# Mutating an antibody Fv against a bacterial DUF192 protein

A methionine near the C terminus of a bacterial DUF192 domain-containing protein marks this site, lying between an arginine and a short acidic tail. The binder is an antibody Fv. Nothing here is measured: all structures and effects on binding are a model's predictions.

Target: MPVIVCATNESKGQVLAPRVRVASSLWARSKGLLGTASLPPEEGLWLKPCRSIHTFFMRFPIDVLFLDGQGRVLSKATVAPWKMSGWKRQAAGALELTAGTLERTHTEIGDRITFSRMED

Starting Fv: VH: EVQLVESGGGVVQPGGSLRLSCAASGFTFSKFPMHWVRQAPGKGLEWVSVIYPGGYYKYYADSVKGRFSISRDDSKNSLYLQMNSLRTEDTALYYCAKLPEIIIDMDGKEKVQPGVWGQGTTVTVSS VL: QSVLTQPPSASGTPGQRVTISCSGSSSNIGSNGVNWYQQLPGTAPKLLIYSNNNRPSGVPDRFSGSKSGTSASLAISGLQSEDEADYYCAARDGYFLRVFGGGTKLTVL

Here is the predicted structure of the unmutated complex.
Amino acid sequence: MPVIVCATNESKGQVLAPRVRVASSLWARSKGLLGTASLPPEEGLWLKPCRSIHTFFMRFPIDVLFLDGQGRVLSKATVAPWKMSGWKRQAAGALELTAGTLERTHTEIGDRITFSRMED
Amino acid sequence: EVQLVESGGGVVQPGGSLRLSCAASGFTFSKFPMHWVRQAPGKGLEWVSVIYPGGYYKYYADSVKGRFSISRDDSKNSLYLQMNSLRTEDTALYYCAKLPEIIIDMDGKEKVQPGVWGQGTTVTVSS
Amino acid sequence: QSVLTQPPSASGTPGQRVTISCSGSSSNIGSNGVNWYQQLPGTAPKLLIYSNNNRPSGVPDRFSGSKSGTSASLAISGLQSEDEADYYCAARDGYFLRVFGGGTKLTVL
């Protein structure tokens, strides 16, 4: 059963997405959002470990954060379909969100992202 | 010394309105989802609503959807519940609560954050 | 009507083991972890068990929980008089909602 978490920008007091799937196995990270027709605003994908992402075969843009080992934002972008990020040497993971999320939450480089789940 | 203190309860007629408040102290209120849970006299617990940090995401039990509105003011460490179109079955002790969460670090290590409940504020809906 | 079904009462004598059941469905207990709460008379609920079988700090090890399919169970071994309380199971229903059991009044004879 996939682990589902809430991703919160602690620095801004804003939830990025309350229903984020965690992809930590090689298969889950490789699959990513493939086969997904859309990404609802409540949903996201946290790839860990991850230093690069691509949007090949995707049909919609996404917002992407690269995070360091303490959950700090190293880079942020809105990525169109059929693109590839650069290699983020310091990244411990990537967080993929519905496009427009970073603007709504005012998320900036250096912000602290935390992950939690409501138990049960 | 984490505390949640509810207020705003009272006696109202069916169809009336009340606004409950909850003052939080001793923790960083803006980091956590906040909940209302109620307990009718002599009955069990019933979850009412949740609001997430920033207030963008809110969810309600079916029994109150469309009648109750949850809100928060993070600058005042305060949680609110606006209750409209009240019915006799809404009679209950209303708790403000921070429910348990598991914090997950970038390495996947988990730490439980325990919950906190207030003492409740009583709402009585009767003719 | 509570979404999760518990027996309305249970009893035991000091030193006994008592179990309290909680029955749900695939959308709640079947898919999500189960918490247990203790409510002493006149007080707010207190968390006893989270994620099916974990105890928070300060909860004695004589309290234990388990889950199988769409059902969960709280066990109290070495029953003591201060365990006389109401006990509630809780779970998410779907993803964003929460549900409680109707509660079980435990009497220590």

H: and L: mark heavy- and light-chain residues, numbered sequentially along each chain; target residues have no prefix. Each round mutates the template, the best design so far.

## Round 1

H:M106->N replaces a CDR-H3 methionine nestled among W46, L67, G69, G71, A92 and F115, and H:D107->W an aspartate that grazes K48. The pair is predicted to destabilize the complex and is dropped. The asparagine only hydrogen-bonds to the Q70 backbone, and the tryptophan hardly reaches Q70. Vacating a hydrophobic pocket is the likely cost.

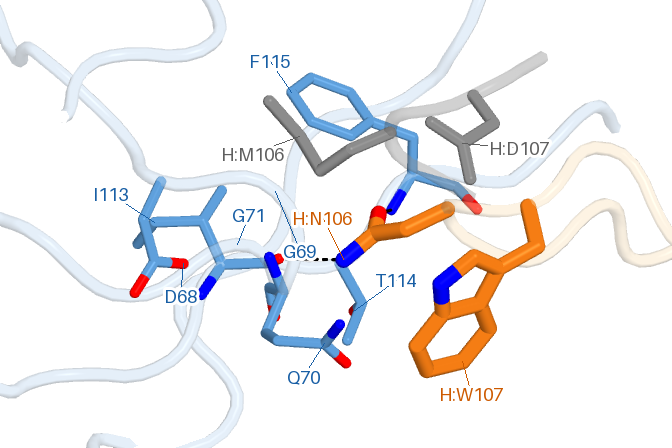
H:M106->N and H:D107->W near G69, Q70, G71 and F115, with old side chains gray, new ones orange and target residues blue. Throughout, dashed lines are the polar contacts of just the one model drawn; a bond that most other predictions lack is treated as absent in the text.

## Round 2

H:Y52->F alters a ring lying against C6, V15, P18 and M118. L:Y95->F alters one that touches I4, P18 and R19 and hydrogen-bonds to the P18 backbone. Predicted stability is about unchanged, and the template stays. H:F52 keeps the same neighbors, suggesting that the hydroxyl is dispensable, while L:F95 retains only R19.

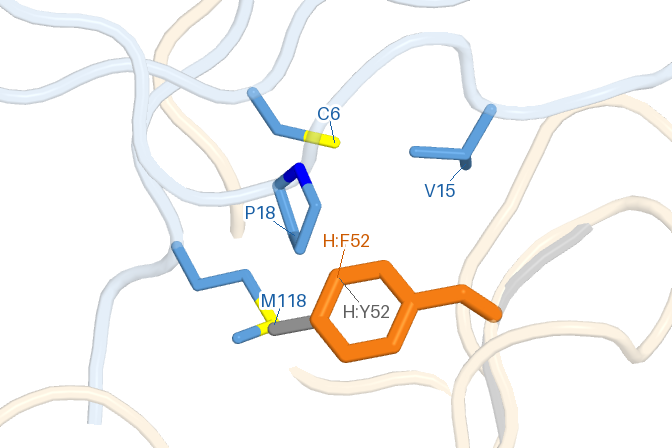
H:Y52->F among C6, V15, P18 and M118.

## Round 3

H:Y52->D changes the same CDR-H2 ring, and H:P100->F a proline whose backbone bonds to that of E119. Together they are predicted to destabilize the complex, so neither is kept. H:D52 reaches only V15, while H:F100 touches E119 and D120 without the backbone bond. A short, charged side chain probably suits the nonpolar patch around P18 poorly, though either mutation may contribute.

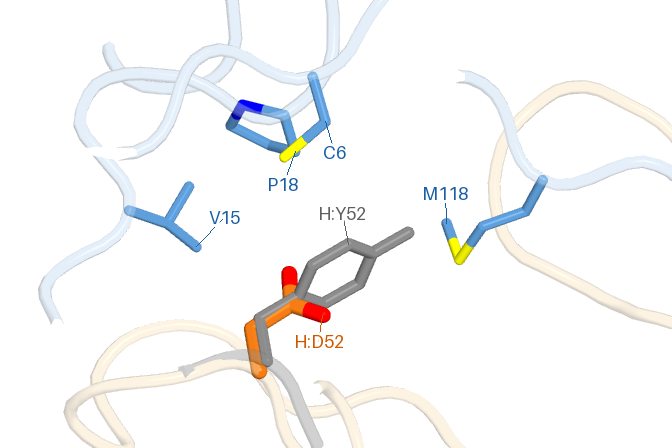
H:Y52->D with C6, V15, P18 and M118.

## Round 4

H:K31->Y replaces a lysine salt-bridged to E10, and L:Y95->K the tyrosine against I4, P18 and R19. This combination is predicted to stabilize the complex and becomes the template. H:Y31 rests against E10, and L:K95 against R19. Several contacts disappear, including the H:P100 backbone bond, so the contacts do not readily explain the gain.

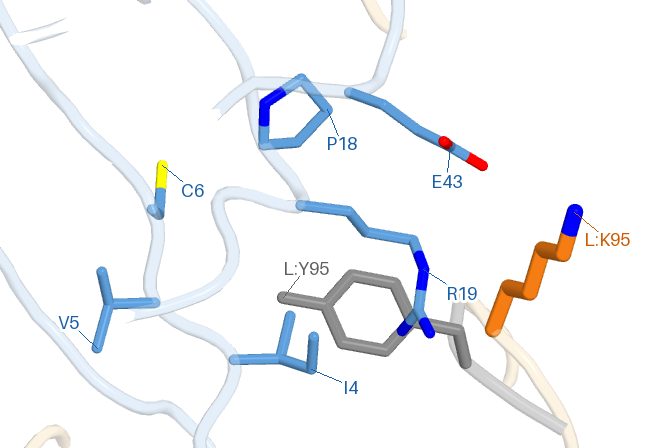
L:Y95->K near I4, P18, R19 and E43.

## Round 5

H:E101->L removes a glutamate that hydrogen-bonds to S116 and touches M118; L:R92->Y removes a positive charge close to R19. The predicted effect is neutral, leaving the template in place. The leucine keeps only M118, and the tyrosine meets M118 and E119. Relief of charge repulsion may offset the lost hydrogen bond.

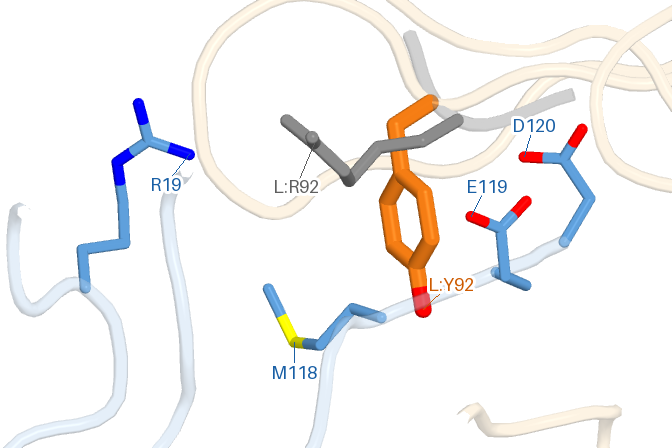
L:R92->Y with R19, M118, E119 and D120.

## Round 6

H:Y31->K restores the lysine beside E10, while H:M106->I changes the residue surrounded by W46, L67, G69, G71 and A92. The prediction is a destabilized complex, and the variant is set aside. The E10 salt bridge returns, but isoleucine loses L67 and A92 while gaining F115. Its shorter, branched side chain probably fills the pocket less well.

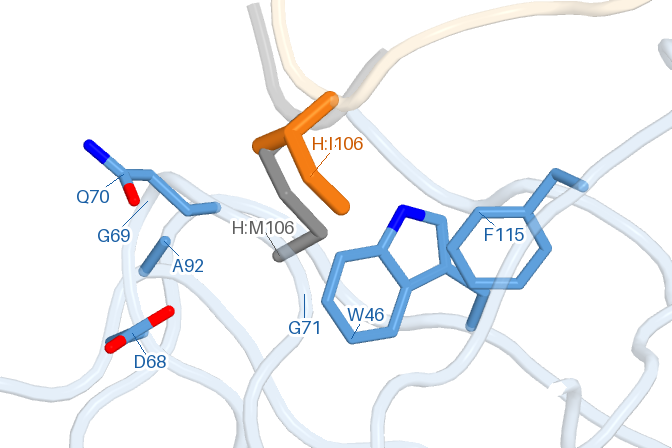
H:M106->I among W46, G69, G71, A92 and F115.

## Round 7

H:G54->Y adds a ring where glycine makes a backbone hydrogen bond with G13, and L:R92->N replaces the arginine near R19. The mutations are predicted to destabilize the complex severely and are discarded. The variant cannot be placed reliably on the target, so its contacts are unknown. One possibility is that the close backbone approach leaves no room for a ring.

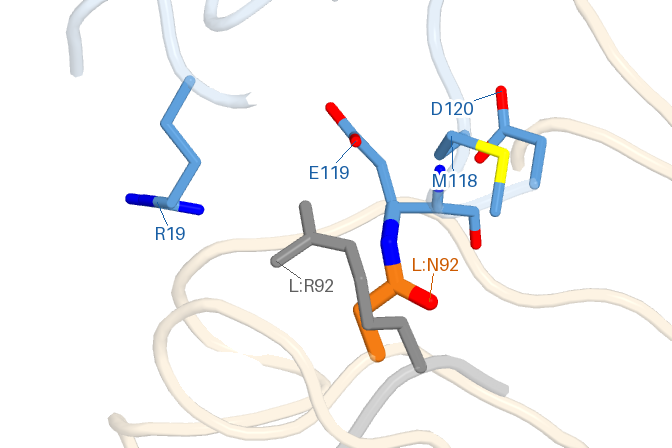
L:R92->N with R19, M118, E119 and D120.

## Round 8

H:Y52->I exchanges the ring against C6, V15, P18 and M118, and H:Y59->M a tyrosine that skims P18 and E42. A large destabilization is predicted, and the template stands. No dependable binding geometry emerges. Hydrophobicity alone may not substitute for a flat ring at H:52, although the effect of H:M59 cannot be separated out.

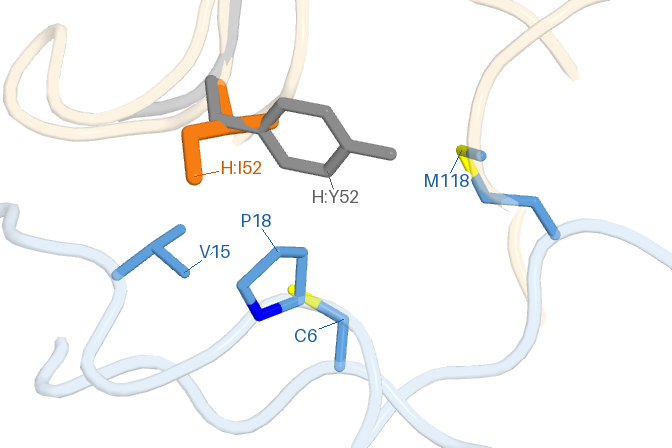
H:Y52->I, laid onto the earlier design's pose, with C6, V15, P18 and M118.

## Round 9

H:Y57->F removes the hydroxyl from a tyrosine that hydrogen-bonds to R104 and the P41 backbone. H:P100->L replaces a proline that now only brushes M118. The pair is predicted to stabilize the complex and is carried forward. H:F57 gives up those bonds but still covers V15, P18, P41 and E42. H:L100 lies against E119 and bonds to it backbone to backbone, while L:N35 and L:Y50 also engage E119. A better-held tail plausibly explains the gain, since leucine offers the backbone NH that proline lacks, but neither mutation is tested alone.

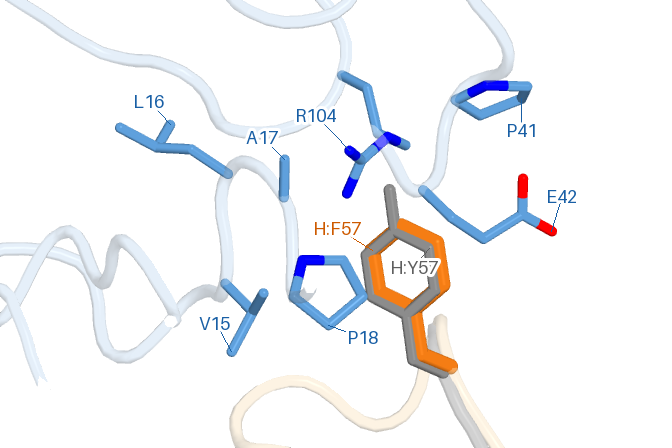
H:Y57->F near V15, P18, P41, E42 and R104.

## Round 10

H:Y31->K changes the tyrosine against E10, and H:I103->G strips a side chain in marginal contact with F115 and S116. The complex is predicted to be about as stable as before, so the template is retained. Lysine regains its salt bridge and glycine remains peripheral, suggesting that neither side chain is decisive, unless their effects cancel.

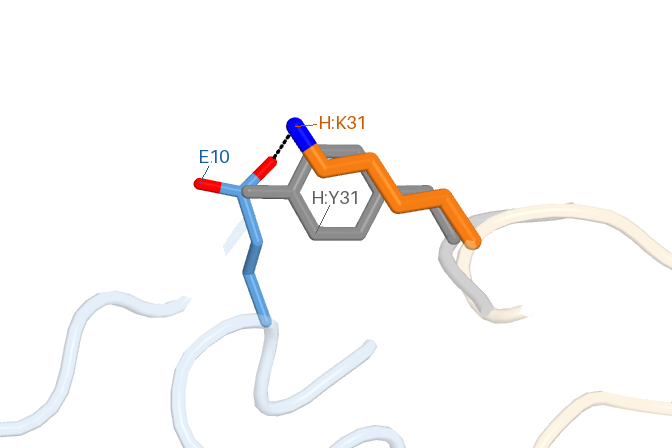
H:Y31->K beside E10.

## Round 11

H:D105->F replaces an aspartate at the fringe of W46 and K48, and L:Y50->H a framework tyrosine resting on E119. Predicted stability hardly moves, and neither mutation is adopted. The phenylalanine only grazes W46, K48 and R112, and the histidine scarcely meets E119. Both positions seem to lie on a tolerant rim.

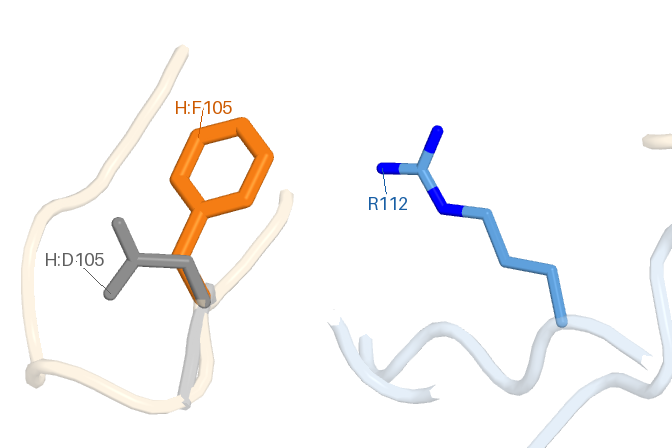
H:D105->F near R112.

## Round 12

H:L100->R changes the leucine against E119, and L:A90->L an alanine just within reach of D120. The pair is predicted to neither stabilize nor destabilize the complex, and the template holds. Arginine keeps the packing and backbone bond and adds a salt bridge to E119; L:L90 makes no persistent contact. The cost of stripping water from the charges may cancel their attraction.

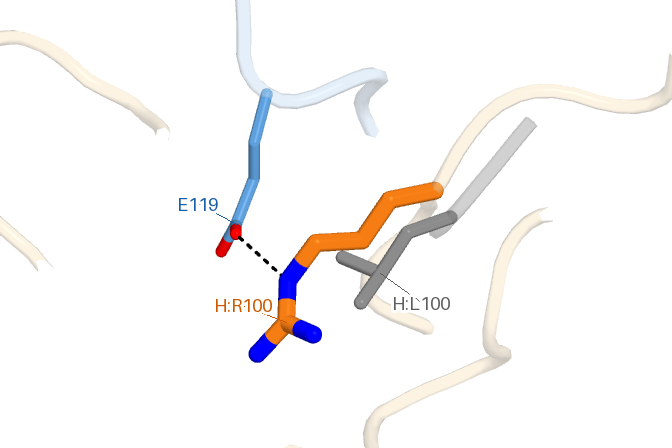
H:L100->R beside E119.

## Round 13

H:Y31->K, next to E10, is combined with H:L99->R, at a leucine touching M118 and D120. The prediction is essentially level with the template, which stays. Salt bridges form with E10 and D120, and H:R99 preserves the leucine's contacts. Extra charge pairs again appear to add little.

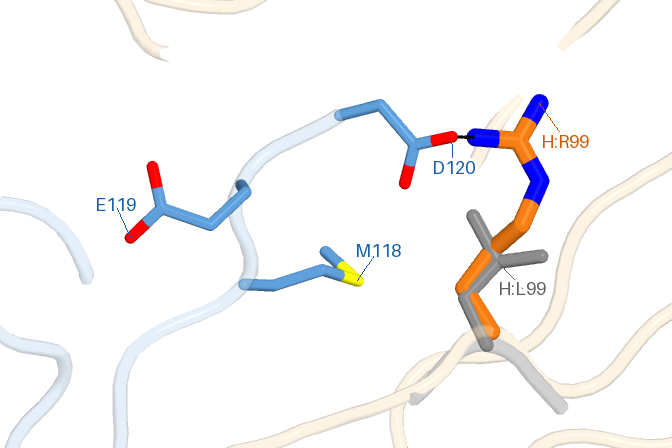
H:L99->R with M118, E119 and D120.

## Round 14

H:G54->L enlarges the glycine bonded to the G13 backbone, and L:S51->P replaces a serine that hydrogen-bonds to E119. Together they are predicted to destabilize the complex greatly and are rejected. The modelled placement is too uncertain to assign contacts. Crowding at H:54 would also fit round 7, but proline removes a hydroxyl and could distort CDR-L2.

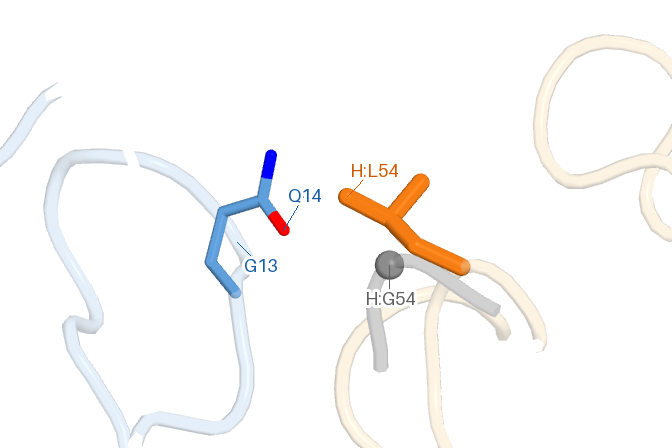
H:G54->L near G13 and Q14.

## Round 15

H:D105->L revisits the aspartate bordering W46 and K48, and L:S31->G trims a serine that brushes M1. No appreciable change in stability is predicted, and the template is kept. Leucine stays at the margin and glycine has no lasting contact, so both positions probably contribute little.

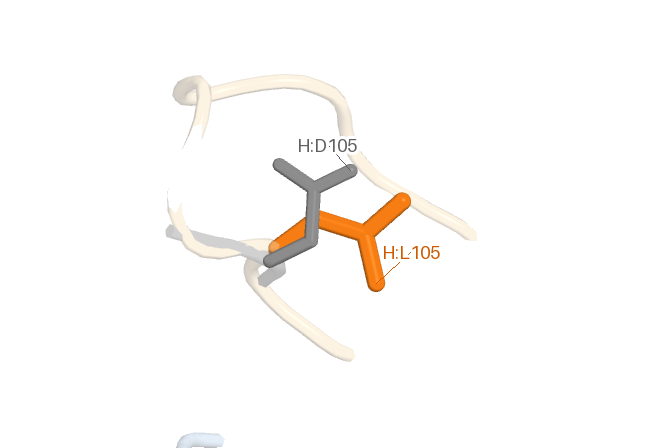
H:D105->L, with no target residue close enough to be drawn.

## The resulting design

The best design comes from round 9 and carries H:K31->Y, H:Y57->F, H:P100->L and L:Y95->K. Its complex is predicted to be far more stable than the starting one, with a confidently modelled interface in which L:K95 forms a salt bridge with E43.

Final Fv: VH: EVQLVESGGGVVQPGGSLRLSCAASGFTFSYFPMHWVRQAPGKGLEWVSVIYPGGYFKYYADSVKGRFSISRDDSKNSLYLQMNSLRTEDTALYYCAKLLEIIIDMDGKEKVQPGVWGQGTTVTVSS VL: QSVLTQPPSASGTPGQRVTISCSGSSSNIGSNGVNWYQQLPGTAPKLLIYSNNNRPSGVPDRFSGSKSGTSASLAISGLQSEDEADYYCAARDGKFLRVFGGGTKLTVL

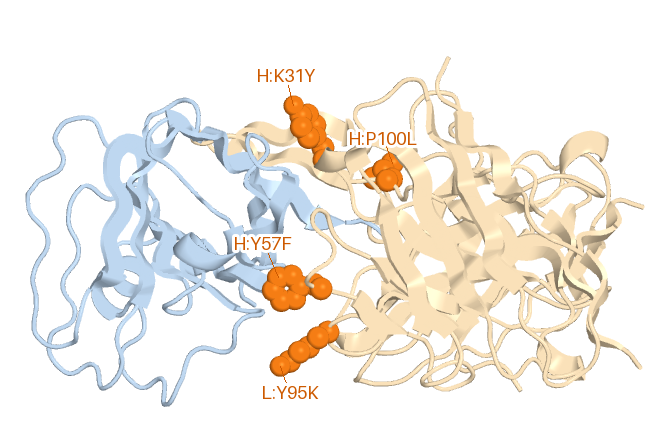
The whole final complex, with the target pale blue, the binder pale orange and side chains that differ from the start as orange spheres.

## What this target wants from a binder

The predictions favor backbone pairing supported by nonpolar packing. CDR-H2 bonds to G13 and V15, and does best with glycine at H:54 and aromatic rings at H:52 and H:57 over V15 and P18. CDR-H3 pairs with F115, R117 and E119 through H:I104, H:I102 and H:L100, where arginine also appears acceptable, and sets the long, flexible H:M106 in the pocket lined by W46 and L67. The light chain holds the acidic tail with polar groups and places L:K95 near E43.

The predictions argue against bulk at H:54, a nonaromatic H:52, a polar or branched H:106, and possibly proline at L:51. Added salt bridges to E10, E119 or D120 and hydrophobic side chains at H:105 bring no evident predicted gain. Because all mutations come in pairs, each single-position preference remains an inference.